# Side-chain replacements in a minibinder against an Mrr domain protein

The target is the restriction endonuclease type IV Mrr domain-containing protein from Candidatus Woesearchaeota, possibly a single domain of it.

Target sequence: MGHHTPRRACSKKPCATVGSARKATSTMGQRFERYCAQLYRDAGYRGVRHNVLYTIDKMKVQIDLVYRVRLHERFAECKYRTSDEVGLDEVAKFASQLSLLSVPGKRAEMLTNSTYTLRAAAYAQQQGILLYDLEDLTRMEASRASLLTRLTNRVPDVQRLIRRA

Starting minibinder sequence: MEELIEEILEAILDAVDDGNDDAAREAFREGKASGIDPAEIMRRAERVSLSNRPEFERILGPLA

Folding the sequences together gives this model.
Amino acid sequence: MGHHTPRRACSKKPCATVGSARKATSTMGQRFERYCAQLYRDAGYRGVRHNVLYTIDKMKVQIDLVYRVRLHERFAECKYRTSDEVGLDEVAKFASQLSLLSVPGKRAEMLTNSTYTLRAAAYAQQQGILLYDLEDLTRMEASRASLLTRLTNRVPDVQRLIRRA
Amino acid sequence: MEELIEEILEAILDAVDDGNDDAAREAFREGKASGIDPAEIMRRAERVSLSNRPEFERILGPLA
Repeated sequence: MGHHTPRRACSKKPCATVGSARKATSTMGQRFERYCAQLYRDAGYRGVRHNVLYTIDKMKVQIDLVYRVRLHERFAECKYRTSDEVGLDEVAKFASQLSLLSVPGKRAEMLTNSTYTLRAAAYAQQQGILLYDLEDLTRMEASRASLLTRLTNRVPDVQRLIRRA
Repeated sequence: MEELIEEILEAILDAVDDGNDDAAREAFREGKASGIDPAEIMRRAERVSLSNRPEFERILGPLA
């Protein structure tokens, strides 16, 4: 068959499926990132991108979510948690990434489906980093809900939305 | 003058975010026609958006 068959993935014949990595489900962290990106797009923010890679002096820094408000980029980190809060170490790590990019904390925020420890919140405030928890995400969902949804007073189920992202 | 530069810049940023290369070029040309230094437009765009620097060079570099 030609030189190794023009296409490894035969069109209609029983051929090797794309490897198991293609069929692997997304991690909940990846789903949460996609969910947050779409939430921000639906809220009307411009230039929403996720998993943005920056190269600074041959160093690589990846930011989960970047978007634009008029003439300012904003930077967001998305933290999915199953059973615990977001702690100081996660905020400090994000602050260090922002420092490498020369981005002030006032241009940044974190998003979680959980909450933040008191120490995390205190440090974020010191750095100017905004913190959004599950209650904040629920409020954001409610504010963008369809007219029908708002008229029926249904409370958004953010956890379900994340699982389906 | 500052307001005009910012309007041009926002139009460029919007167009690039939308993937509309022609709209970005049009806004850039309008800035030049209005007397704005093309190099200033480029510097400001690159300062605003770290992530779009390659796109600014690709789309607008030939016009600068």

All structures and binding outcomes here come from computed models of the complex, not from measurements.

## Step 1: S to Y at position 49

Binder S49, in a loop, lies against target E73 and hydrogen-bonds to it. Does tyrosine here improve the fit?

Prediction: No, binding worsens greatly, and the starting design is kept. The variant has no reliable placement on the target, perhaps because the ring is too large for serine's site.

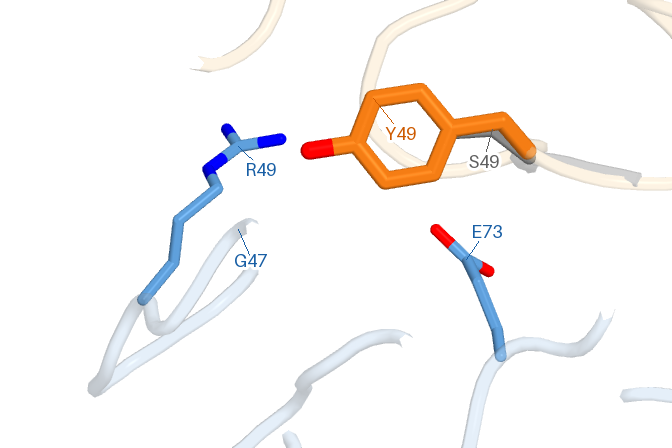
S to Y at position 49, overlaid on the earlier pose, with the old side chain gray, the new one orange and target G47, R49 and E73 blue. Each close-up shows one of several predicted models, with close polar atoms joined by dashes; a bond that most other predictions lack is treated as absent in the text.

## Step 2: E to D at position 10

Binder E10, in helix 1, rests against target R70 and L71. Compared with the best design so far, does the aspartate version bind better?

Prediction: No, binding declines, so E10 stays. The modelled arrangement is uncertain. Aspartate keeps the charge but is one carbon shorter, which suggests that reach matters here.

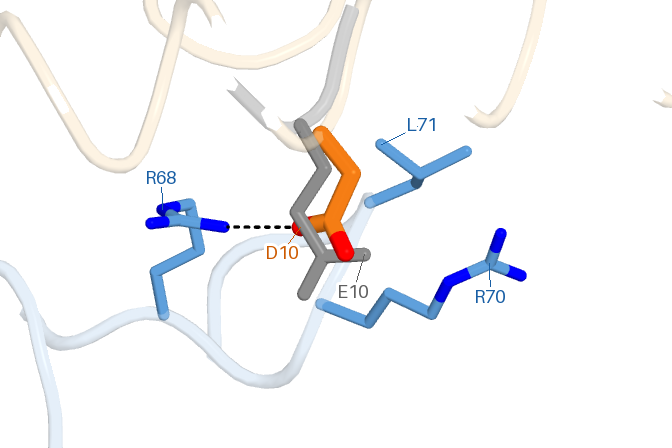
E to D at position 10, with target R68, R70 and L71.

## Step 3: L to F at position 9

Binder L9, in helix 1, makes a nonpolar contact with target L71. Is a phenylalanine variant an improvement?

Prediction: No, it is a large setback, and L9 stays. No dependable complex emerges. Both side chains are hydrophobic, so the ring's size or shape is the likelier problem.

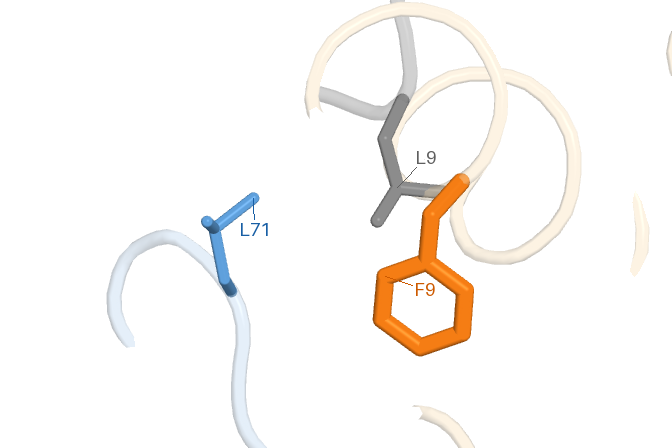
L to F at position 9, with target L71.

## Step 4: E to Y at position 6, L to S at position 9, D to E at position 18

In the binder's first helix, E6 and L9 touch target L71, while D18 forms a salt bridge with target R46. Is binding gained or reduced with these three replacements?

Prediction: Sharply reduced, and none is kept. The binder's position becomes unclear. A small polar serine may leave target L71 poorly covered, but its effect cannot be separated from the other two.

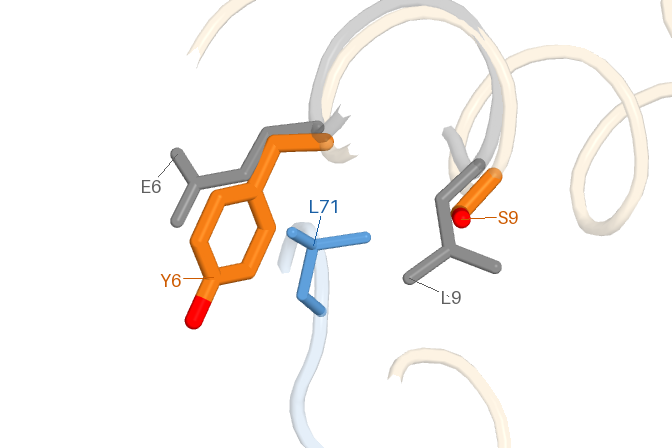
E to Y at position 6 and L to S at position 9, overlaid on the earlier pose beside target L71.

## Step 5: D to M at position 14, D to N at position 18, N to Y at position 52

Binder D14 forms salt bridges with target R46 and R68, and also meets R46 through packing and a backbone hydrogen bond. Binder D18 pairs with the same R46, while the binder's loop residue N52 grazes target R49. How do these replacements alter the interaction?

Prediction: It is greatly diminished, and all three are dropped. The complex cannot be modelled with confidence. Removing two negative charges beside the arginines is a plausible cause, though no replacement is isolated.

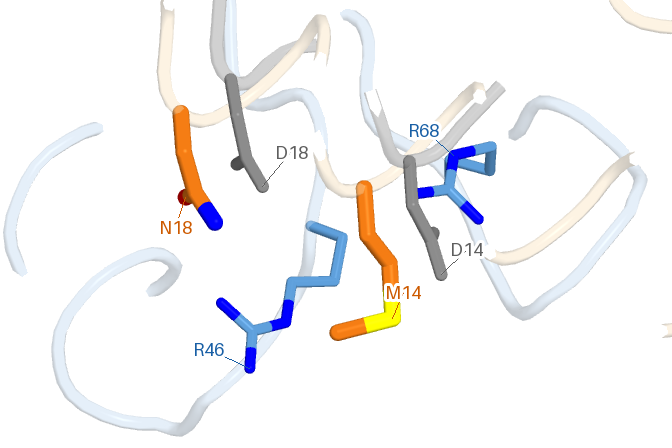
D to M at position 14 and D to N at position 18, with target R46 and R68.

## Step 6: N to L at position 52

Binder N52 only brushes target R49. Does leucine at this loop position improve complementarity?

Prediction: Yes, binding improves greatly, making this the best design so far. Binder L52 now packs against target R49. Arginine has a nonpolar stretch below its charged tip, which may suit leucine better than the polar asparagine.

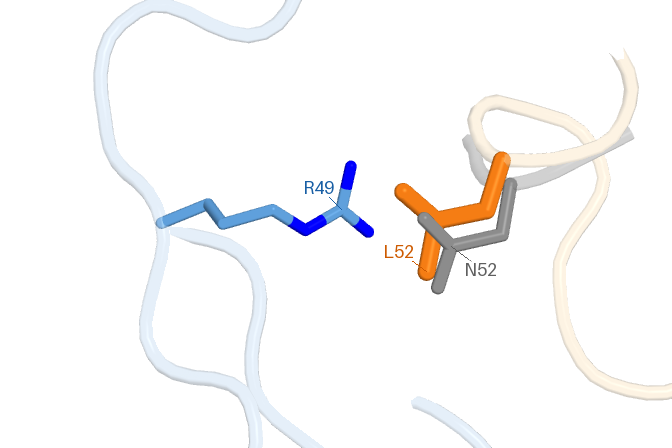
N to L at position 52, with target R49.

## Step 7: R to E at position 47

Binder R47, in helix 3, has no lasting contact with the target. Does the glutamate version bind better than the best design so far?

Prediction: No, binding is about on a par, and arginine stays. Glutamate forms no steady contact either, which probably explains why reversing the charge matters so little.

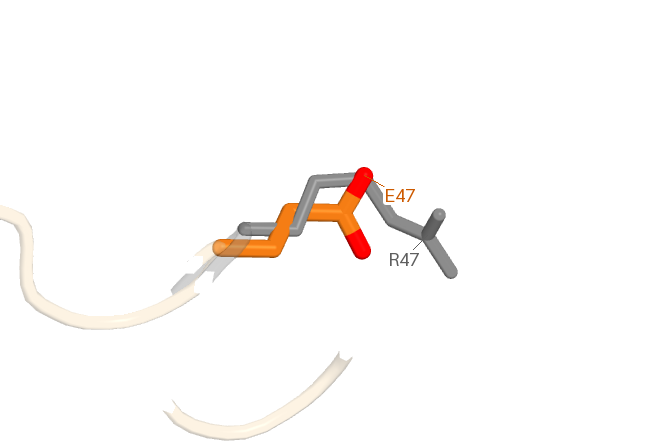
R to E at position 47, with no target residue near enough to draw.

## Step 8: S to D at position 51

In the binder's loop, S51 hydrogen-bonds to target R49 and leans on target Y54. Is the aspartate variant an improvement over the best design so far?

Prediction: No, it falls far behind, and S51 is retained. The variant finds no trustworthy placement. In this version of the binder, a negative charge near target E73 may be hard to accommodate.

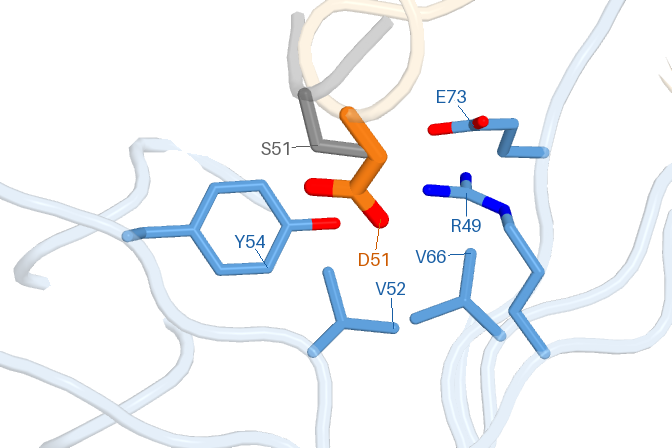
S to D at position 51, overlaid on the earlier pose among target R49, V52, Y54, V66 and E73.

## Step 9: L to A at position 9

Binder L9 sits against target L71. Is binding gained or reduced when it is trimmed to alanine?

Prediction: Greatly reduced, so L9 stays. The binder's placement is unresolved. Alanine is probably too short to cover target L71, and since phenylalanine also fares badly, the site appears to favor leucine's size and shape.

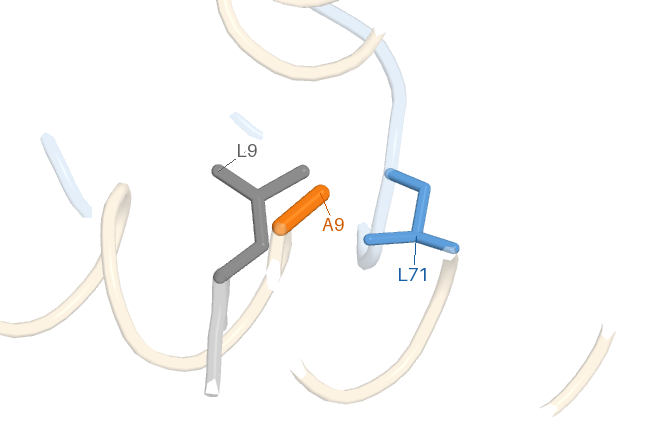
L to A at position 9, with target L71.

## Step 10: D to N at position 14, I to L at position 41, S to D at position 51

Binder D14 forms salt bridges with target R46 and R68. Binder I41, in helix 3, has no steady target contact, and binder S51 touches target R49 and Y54. What do these replacements together do to the interaction?

Prediction: It is enhanced, and all three join L52 in the best design so far. The binder shifts. Its N14 trades the salt bridges for hydrogen bonds to the same arginines, keeping the packing and backbone hydrogen bond with target R46. Binder L41 has no regular partner.

Binder D51 forms a salt bridge with target R49, a backbone hydrogen bond with target K13 and contacts with target A16 and Y54, though it lies near the like charge of target E73. Binder L50 gains a backbone hydrogen bond to that E73 and packing against target F75. Binder L52 leaves target R49, while binder R53 brings a like charge close to it.

Aspartate at position 51 fares very badly alone in step 8, so its effect evidently depends on one or both companions. The shifted pose may make room for it, but no single replacement can take the credit.

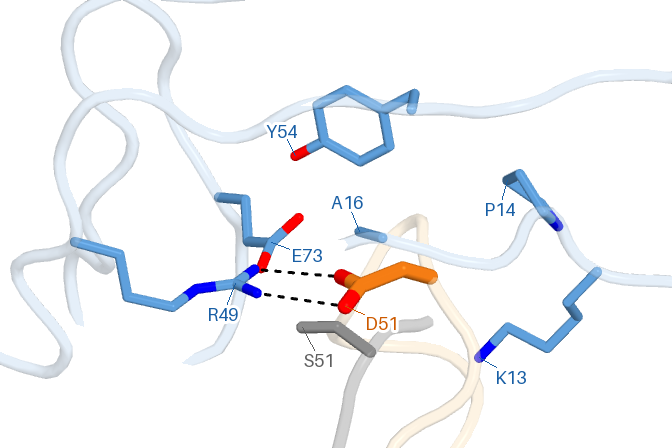
S to D at position 51, with the old binder overlaid on the new pose beside target K13, P14, A16, R49, Y54 and E73.

## Step 11: E to A at position 7

Binder E7 lies in helix 1 without consistently touching the target. Does alanine here improve the fit?

Prediction: No, binding worsens, and E7 stays. Alanine has no steady contact either, but the binder shifts and its E6 gains a salt bridge with target R70. These contacts do not explain the loss.

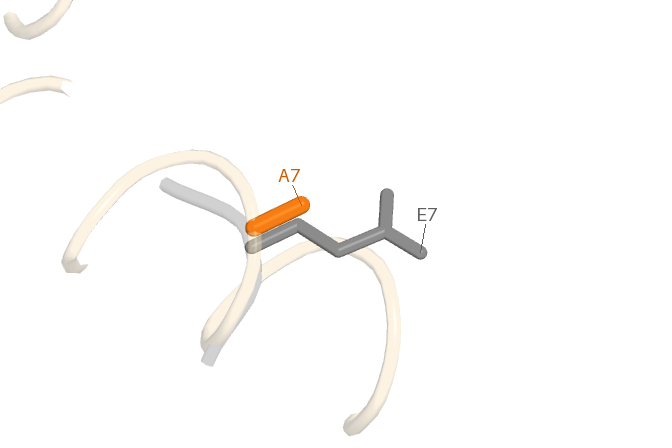
E to A at position 7, with no target residue close enough to show.

## Step 12: E to R at position 55

Binder E55, in helix 4, has no stable partner on the target. Set beside the best design so far, does the arginine version bind better?

Prediction: No, binding declines steeply, so E55 stays. Binder R55 lies near target R49, and repulsion between them may drive the accompanying shift in pose. Binder L50 loses its backbone hydrogen bond to target E73. Binder R53 moves away from target R49, and binder E10 and S49 gain packing against target L71 and E73 respectively, apparently without compensating.

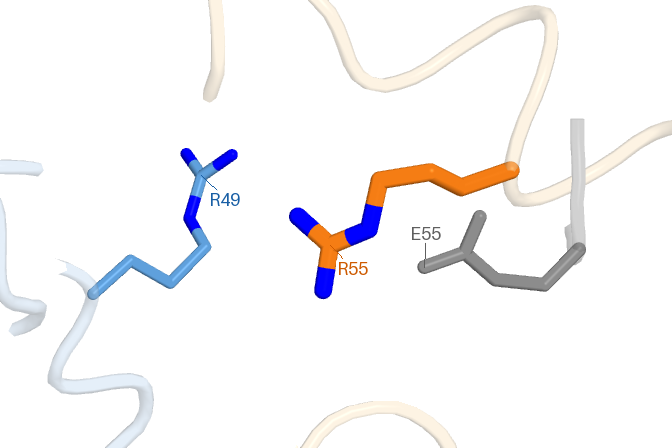
E to R at position 55, with target R49.

## Step 13: L to P at position 50

Binder L50 nestles among target P14, Y54, F75 and L101 and makes a backbone hydrogen bond with target E73. Is proline at this loop position an improvement?

Prediction: No, it is a setback, and L50 stays. Proline only skims target E73. The binder shifts, picking up contacts elsewhere, but its D51 leaves target Y54. Proline has less reach, no backbone NH and a constrained geometry, any of which could undo leucine's contacts.

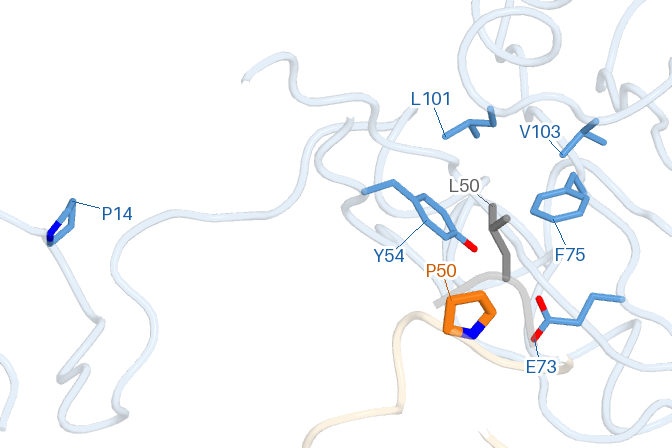
L to P at position 50, with target P14, Y54, E73, F75, L101 and V103.

## Step 14: D to E at position 21, A to K at position 23, L to F at position 60

Binder D21 and A23 lie in helix 2 and L60 in helix 4, none in steady contact with the target. Is binding gained or reduced with these replacements?

Prediction: Reduced, and none is carried forward. The new residues also lack lasting contacts, yet the pose shifts and, among other changes, binder L50 loses its backbone hydrogen bond to target E73. An indirect effect through the binder's fold is possible, but cannot be traced to one replacement.

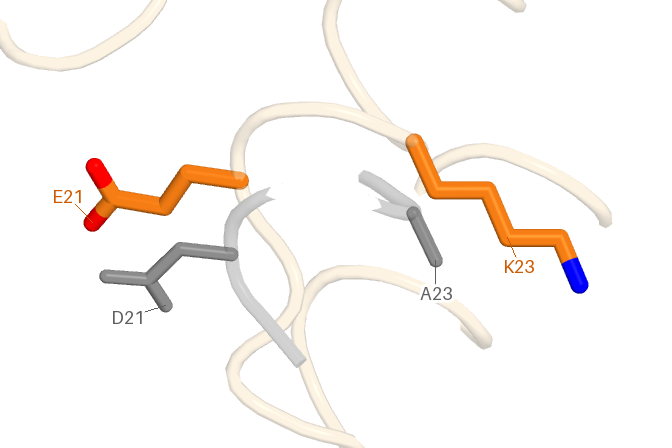
D to E at position 21 and A to K at position 23, with no target residue in drawing range.

## Step 15: R to E at position 53

The binder's loop residue R53 sits close to another positive charge, target R49. How does glutamate here alter the interaction?

Prediction: It is diminished, so R53 stays. The binder shifts, and E53 finds no steady partner. Removing a like-charge pair might be expected to help, and the contacts leave this result unexplained.

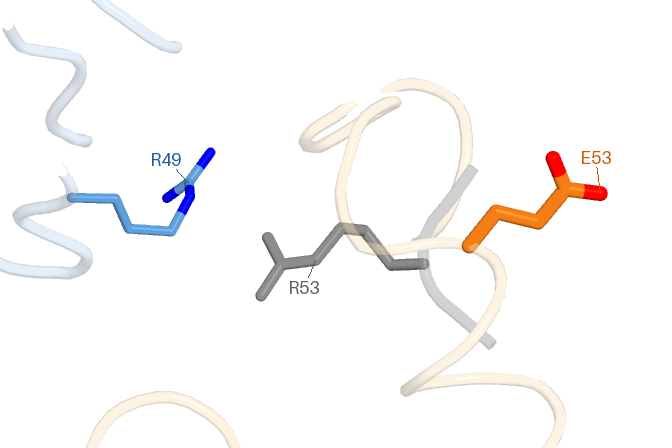
R to E at position 53, with target R49.

## Step 16: N to E at position 14

Binder N14 hydrogen-bonds to target R46 and R68 and rests against R46. Does glutamate improve complementarity with these arginines?

Prediction: No, binding worsens greatly, and N14 stays. No convincing bound arrangement appears. The shorter aspartate is accommodated here in earlier designs, so extra length is a likelier cause than negative charge alone.

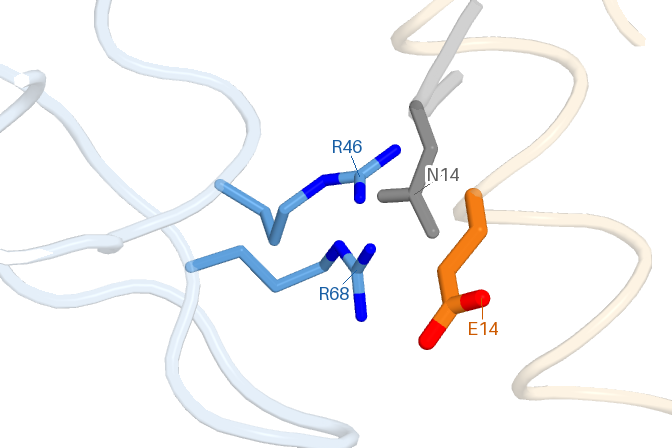
N to E at position 14, with target R46 and R68.

## Step 17: L to Y at position 13

Binder L13, in helix 1, lies against target R68. Compared with the best design so far, does the tyrosine version bind better?

Prediction: No, binding declines sharply, and L13 stays. Tyrosine still touches target R68, but the pose shifts, bringing binder D51 against target V52 and binder L52 against target R49. The larger ring may force a poorer overall fit, though the contacts show no clear cause.

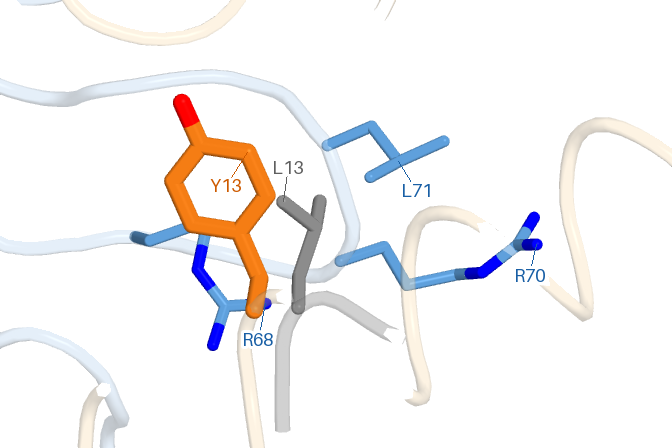
L to Y at position 13, with target R68, R70 and L71.

## Step 18: E to M at position 6, D to Y at position 18, E to D at position 57

Binder E6 touches target L71, binder D18 pairs with target R46, and binder E57, in helix 4, has no steady contact. Is this triple variant an improvement?

Prediction: No, it is a major setback, and all three are dropped. Where the binder sits is uncertain. Losing the salt bridge at position 18 may contribute, but that replacement is not tested alone.

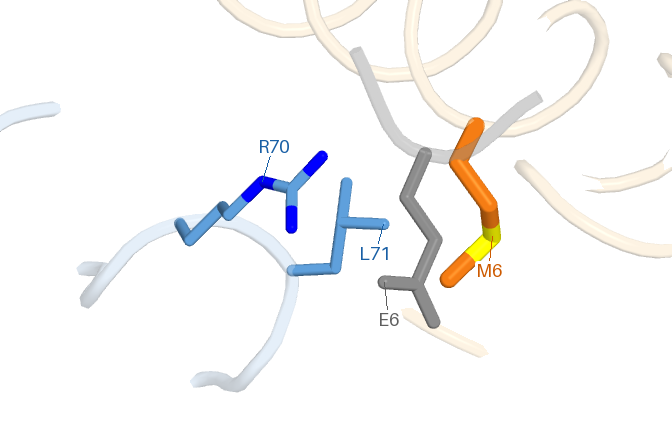
E to M at position 6, with target R70 and L71.

## Step 19: S to A at position 49

Binder S49 hydrogen-bonds to target E73. Is binding gained or reduced with alanine, which lacks the hydroxyl?

Prediction: Greatly reduced, so S49 stays. Alanine makes only glancing contact with target R49 and E73. The binder shifts, and despite new contacts elsewhere, its L50 loses target Y54 and F75 and the backbone hydrogen bond to target E73. Serine's hydroxyl probably helps hold the loop where leucine can pack.

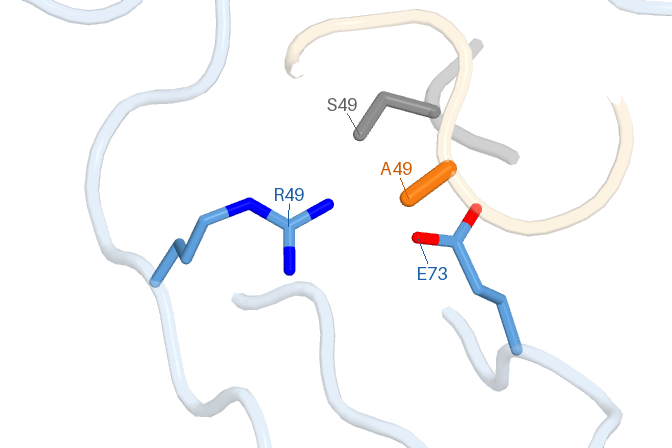
S to A at position 49, with target R49 and E73.

## The final design

The best design overall comes from step 10 and is predicted to bind far better than the start, with a confidently modelled interface. It carries D to N at position 14, I to L at position 41, S to D at position 51 and N to L at position 52.

Final sequence: MEELIEEILEAILNAVDDGNDDAAREAFREGKASGIDPAELMRRAERVSLDLRPEFERILGPLA

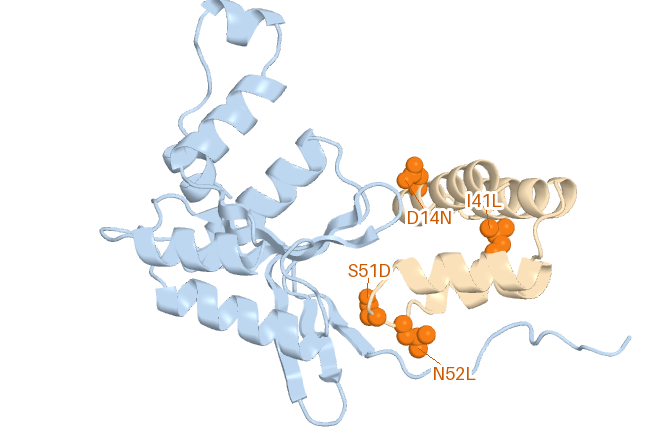
The whole final complex, with the target pale blue, the binder pale orange and the side chains that differ from the start as orange spheres.

## What does this target want from a binder?

Along binder helix 1, the predictions favor closely sized side chains: leucine at position 9 against target L71, leucine at 13 against target R68, and glutamate at 10 reaching target R70. Position 14 suits a short polar residue, asparagine in the final design, that meets target R46 and R68. Binder D17 and D18 supply salt bridges to those arginines and binder E6 touches target L71, though none of the three is tested alone.

In the binder's loop, the predictions favor serine at 49 to hydrogen-bond with target E73, and leucine at 50 for the patch formed by target P14, Y54, F75 and L101. Leucine at 52 is the only replacement that improves predicted binding by itself, although its final contact is a backbone hydrogen bond with target P14. Aspartate at 51 pairs with target R49, but is favored only in the combination with binder N14 and L41.

The models argue against aromatic rings at binder positions 9, 13 and 49, shorter side chains at 9, 10 and 49, glutamate at 14 or 53, proline at 50 and arginine at 55. Even positions without steady contacts call for care: charge reversal at 47 is predicted to be about neutral, while alanine at 7 is predicted to weaken binding.